Nanobody variants against Mytilus centromere protein M

The nanobody covered a patch of Mytilus centromere protein M made up of one face of a helix, the edge of the neighbouring strand, and the loop and short helical stretch that follow that strand. The patch offered a mix of hydrophobic side chains, charged groups and exposed backbone. All structures here were computed, and every verdict on binding came from a prediction for the interface, with nothing measured.

Target sequence: MTATVLKPHNKLPQFNTVTVLLVGAEGTGKHELAKGIISIDEPFSVQIRTATCLPLSTEDEESRPRIDFICFIVDLTNRESMRVVEESVKHIDLRYFLGRSCFVALKVKCPEKRGVGLELVSQFCDHYGAPILYGALETDQEKITLAKQVLNMAKVSAGLVNNISPLLIDSTRRPYDTQLL

Starting nanobody: EVQLLESGGGEVQPGGSLRLSCAASGFTFSDYSMSWYRQAPGKQREWVSTIFTDGDTFYAESVKGRFTISRDNAKNTLYLQMSSLRAEDTAVYYCAKDRQPGGLEENIATDGGYWGQGTLVTVKP

Residues are numbered sequentially along each chain, without an antibody numbering scheme. In the starting model, the binder's CDR2 residues F52, D56 and F58, along with framework residues W47 and E61, met the target helix between H31 and S39. CDR3 ran along the target from I48 to T52, pairing backbone with backbone. Each candidate was a single edit to the working design, meaning the best design up to that point, and was compared with it.

The first candidate, E105Y in CDR3, scored below the starting design. The glutamate had formed salt bridges with target R49 and R64 and rested against target L56. Tyrosine has no negative charge to offer those arginines, which probably explains the drop, although the variant could not be placed on the target with confidence.

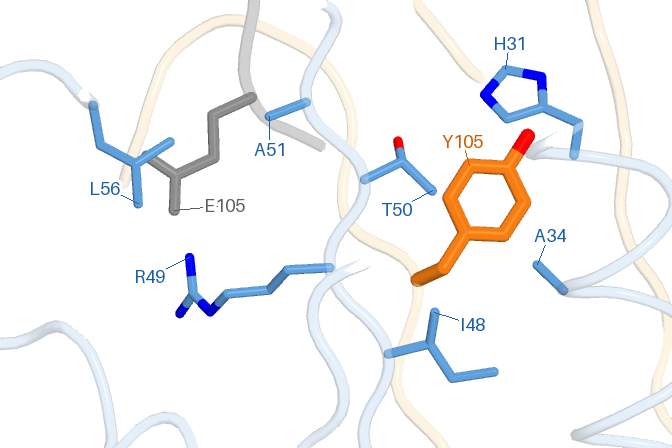
E105Y overlaid on the earlier pose, with the old side chain in gray, the new one in orange, and target residues including R49, T50 and L56 in blue. Throughout, dashed lines are the polar contacts of just the one model drawn; the description keeps to bonds found in a majority of the models.

With E106Y, one position along, predicted affinity fell. Binder E106 had hydrogen-bonded to target H31 and T50, and its backbone had paired with that of T50. The tyrosine variant gave no reliable pose, so it is only an inference that the bulky ring fitted this polar spot poorly.

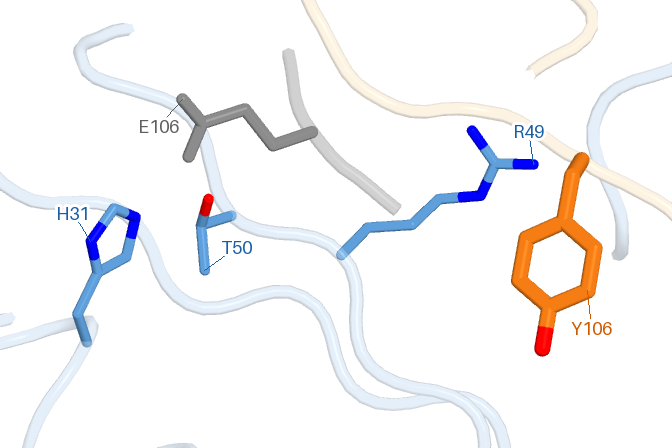
E106Y overlaid on the earlier pose, beside target H31, R49 and T50.

E106L also scored below the starting design, and its placement was again uncertain. A leucine side chain cannot form hydrogen bonds. Taken with the tyrosine result, this suggested that the position suited glutamate's charge or flexible polar tip better than a more hydrophobic group.

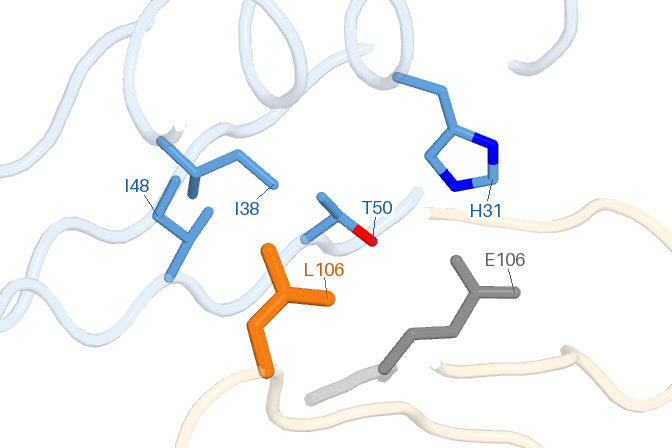
E106L overlaid on the earlier pose, with target H31, I38, I48 and T50.

In CDR2, F58S lowered predicted affinity. The phenylalanine ring had lain across the target helix, touching H31, A34, K35 and I38. No dependable pose emerged for the variant, but a small polar serine could hardly have covered the same surface.

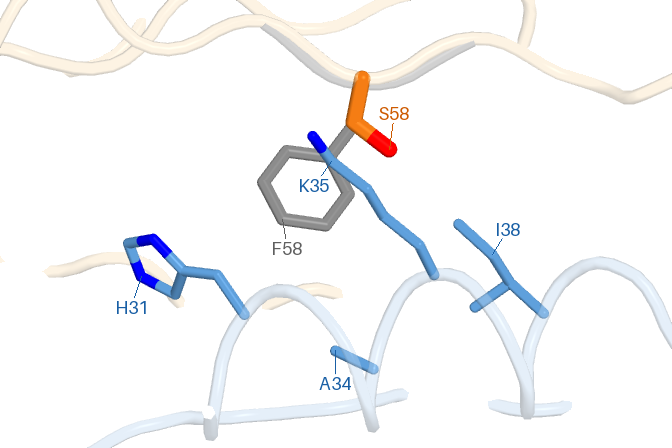
F58S overlaid on the earlier pose, facing target H31, A34, K35 and I38.

The CDR3 edit T110G scored above the starting design, and this candidate became the working design. Threonine and glycine alike only grazed target Q47, and binder N107 lost a hydrogen bond to target R49, so the contacts did not explain the gain. Glycine permits backbone angles that threonine disfavors, and it may have eased strain in the loop.

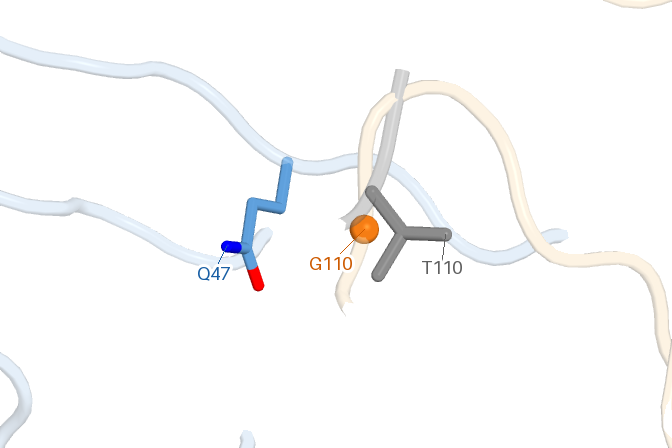
T110G next to target Q47.

On that background, E105F sent predicted affinity sharply down. The edit removed the carboxylate that had paired with target R49 and R64, and the model no longer settled on a trustworthy arrangement. Phenylalanine might seem a natural partner for the nearby target L56, but both aromatic replacements pointed to charge as the more useful property here.

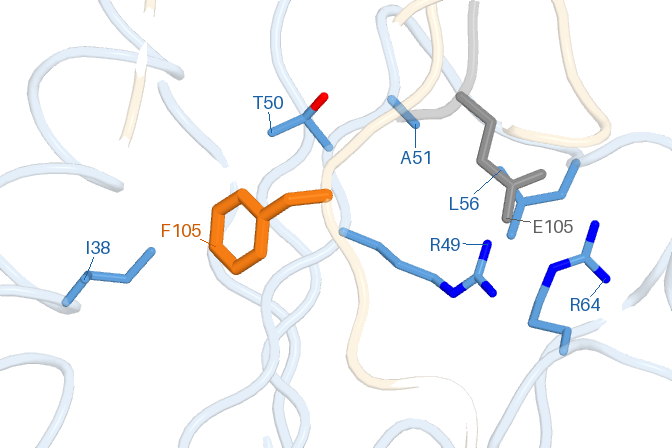
E105F overlaid on the earlier pose, among target residues including R49, L56 and R64.

G103Y, also in CDR3, scored far below the working design. The glycine had made only glancing contact with target T52, and the tyrosine variant had no reliable placement, so lost contacts explained little. The loop may have needed glycine's flexibility, or simply lacked room for a ring.

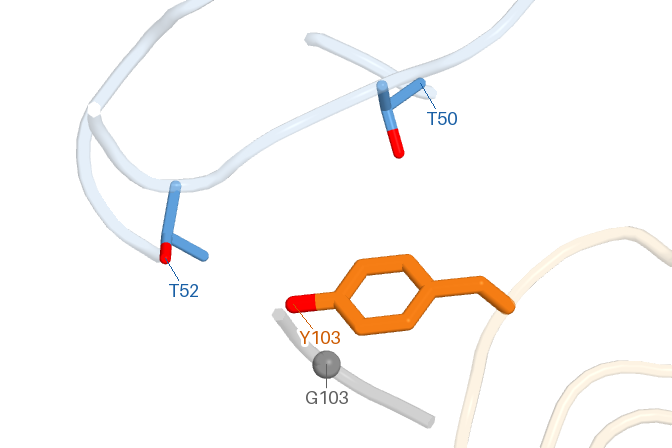
G103Y overlaid on the earlier pose, near target T50 and T52.

Predicted affinity rose with the neighbouring edit L104Q, which was carried forward. Leucine and glutamine made the same main-chain hydrogen bond to target T52, leaving no visible cause for the improvement. One possibility is that a polar side chain was better suited to a position where leucine had found no hydrophobic partner on the target.

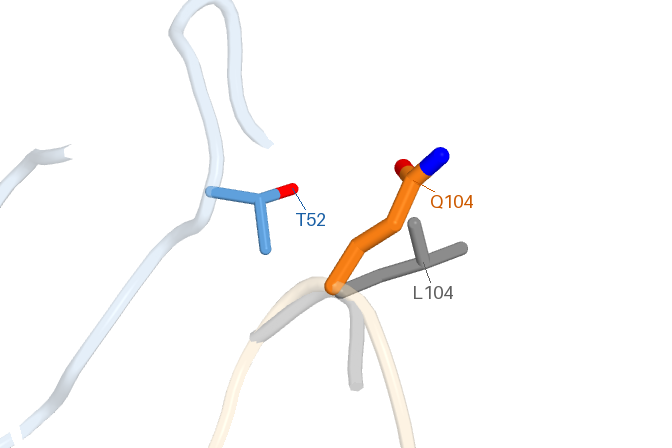
L104Q beside target T52.

F52L in CDR2 scored above the working design and was kept too. The leucine leaned on target H31 as the phenylalanine had, while contacts shifted elsewhere. Binder Q104 gained a hydrogen bond to the backbone of target P55, binder I108 came against target T50, and binder A109 paired its backbone with that of target I48. In exchange, binder F58 lost touch with target A34, and binder Q100 and E106 lost hydrogen bonds to target D60 and H31, respectively. The smaller side chain may have let CDR3 settle more closely along the strand.

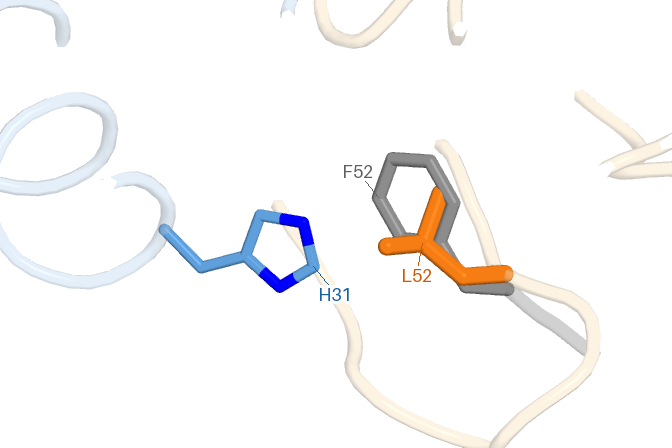
F52L against target H31.

Shortening the CDR3 glutamine with Q104N left predicted affinity about level, so Q104 stayed. By now the glutamine touched target C53 and hydrogen-bonded to the target backbone at C53 and P55. Asparagine kept the main-chain pairing with target T52 and the bond to C53, and swapped the reach to P55 for further bonding to T52. Either amide apparently found adequate partners in this loop.

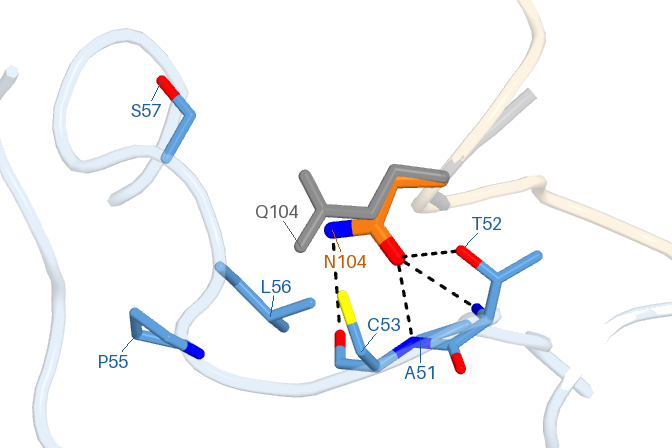
Q104N with target residues including T52, C53 and P55.

I108W in CDR3 brought a large fall in predicted affinity. The isoleucine had nestled against target I48 and T50 while its backbone bonded to I48. The variant's pose was uncertain, but tryptophan was plausibly too large to fit there without disturbing the backbone pairing.

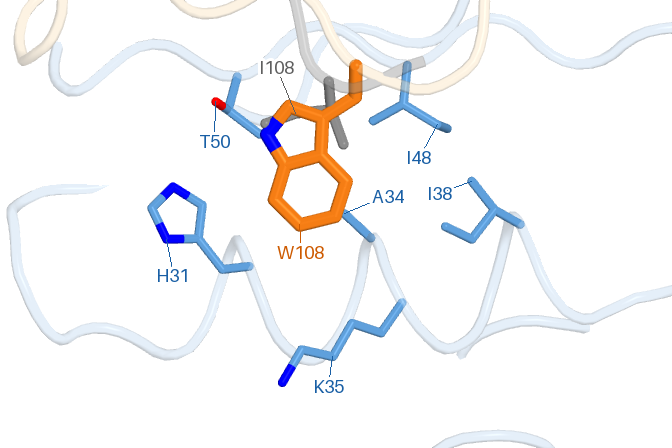
I108W among target residues including H31, I38, I48 and T50.

Back in CDR2, F58Q scored far below the working design. The ring had still been covering target H31, K35 and I38, and with glutamine no convincing complex was predicted. Glutamine is longer than serine, yet it too lacks the flat hydrophobic face that seemed to suit this helix.

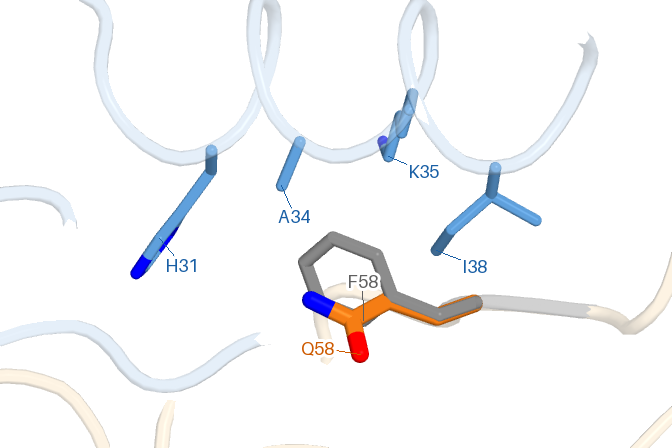
F58Q overlaid on the earlier pose, with target H31, A34, K35 and I38.

Reversing a CDR2 charge with D56K made predicted affinity fall steeply. The aspartate had formed a salt bridge with target K35 while sitting close to the like-charged target E32. Lysine could in principle have paired with E32, but the variant could not be positioned reliably. The likeliest reading is that the attraction to K35 mattered more than relief from E32.

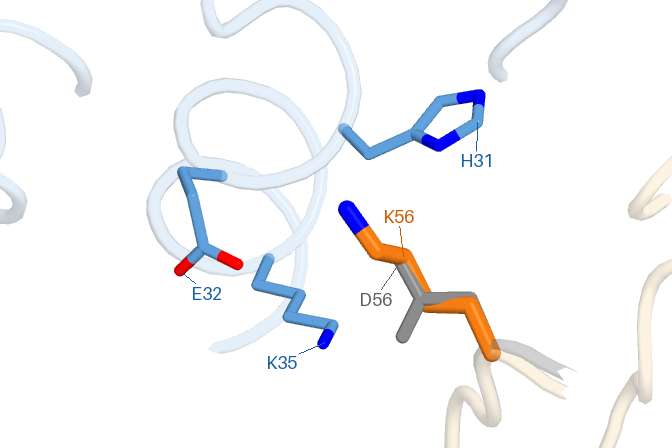
D56K overlaid on the earlier pose, near target H31, E32 and K35.

The F58L candidate landed far below the working design. Where phenylalanine had spanned target H31, K35 and I38, leucine reached only K35, and binder E61 also lost its contact with target S39. Together with serine and glutamine, this suggested that the position needed the breadth of the ring as well as its hydrophobicity.

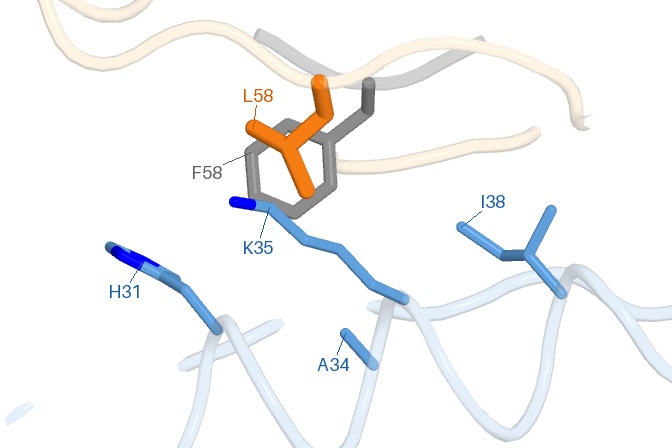
F58L facing target H31, A34, K35 and I38.

R99Y in CDR3 scored about the same as the working design and was not adopted. Arginine had touched target S63, whereas tyrosine lay against target R49, S63 and R64 and hydrogen-bonded to R64. Target R49 also gained a salt bridge with binder D98 and packing from binder E105. These extra contacts brought no clear predicted benefit, a reason for caution in judging a model by how busy its interface looks.

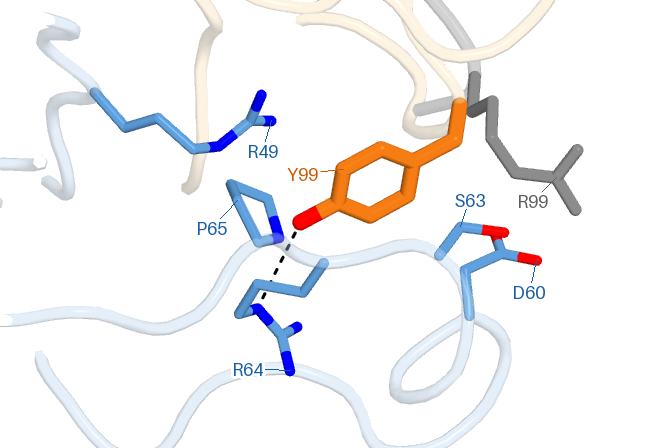
R99Y with target residues including R49, S63 and R64.

Predicted affinity held steady with the CDR3 edit A109T, and the working design was unchanged. Threonine preserved alanine's contact with target I38 and its main-chain bond to target I48, and added a hydrogen bond to the I48 backbone. Binder N107 came against target R49, but binder E105 now lay near the like-charged target D60. The gains and costs may have cancelled.

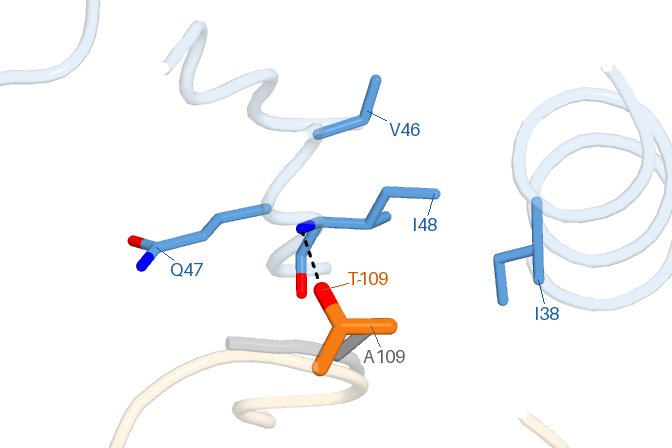
A109T beside target I38, V46, Q47 and I48.

I108M scored far below the working design. Methionine retained isoleucine's contacts with target I48 and T50, backbone bond included, and also reached target H31 and R49, while binder E61 parted from target S39. The local contacts did not account for so large a fall. As with tryptophan, a longer side chain may have seated the binder less well than compact, branched isoleucine.

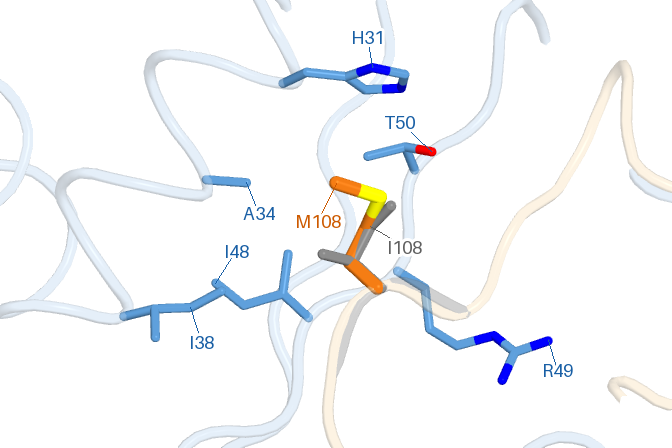
I108M among target residues including H31, I48, R49 and T50.

With A109K, predicted affinity rose, and the edit joined the working design. Lysine kept the backbone bond to target I48 but gave up alanine's contact with target I38. Elsewhere, binder Q100 gained hydrogen bonds to target S63 and the backbone of target D60, while binder E105 came near the negative charge of D60. The lysine formed no salt bridge with the target, so its benefit may have been indirect, through a shift in CDR3.

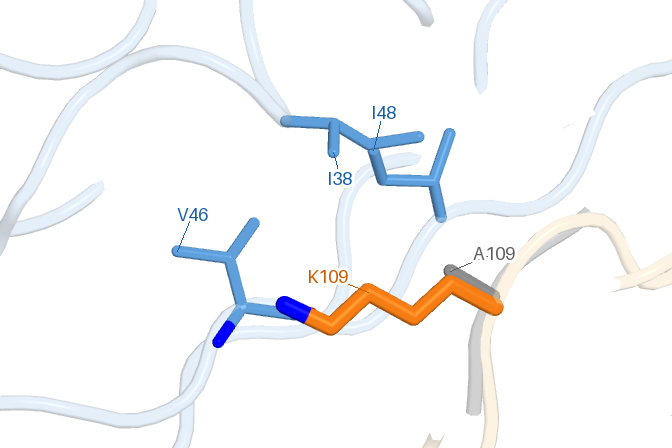
A109K near target I38, V46 and I48.

The best design overall combined F52L, L104Q, A109K and T110G. It scored far above the starting nanobody, and its interface was predicted with confidence.

Final nanobody: EVQLLESGGGEVQPGGSLRLSCAASGFTFSDYSMSWYRQAPGKQREWVSTILTDGDTFYAESVKGRFTISRDNAKNTLYLQMSSLRAEDTAVYYCAKDRQPGGQEENIKGDGGYWGQGTLVTVKP

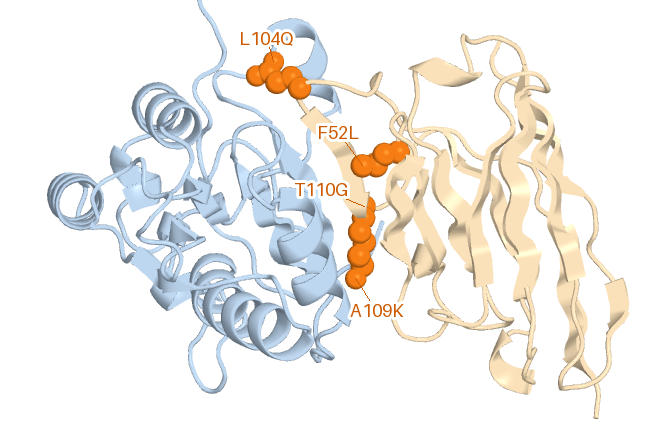
The whole final complex, with the target in pale blue, the binder in pale orange, and the side chains that differ from the start as orange spheres.

Against the target helix, the predictions favored a binder with an aromatic ring at position 58 to cover target H31, K35 and I38, an acid at 56 to pair with target K35, and leucine over phenylalanine at 52. Along the target strand and the loop after it, they favored backbone pairing through binder positions 104, 106, 108 and 109, supported by glutamate at 105 for target R49 and R64, glutamate at 106, and compact isoleucine at 108. An amide at binder position 104, lysine at 109 and glycines at 103 and 110 were also preferred, for less evident reasons. The changes to avoid, by these predictions, were replacing the binder's acids at 56, 105 or 106, giving up the ring at 58, and putting larger side chains at 103 or 108.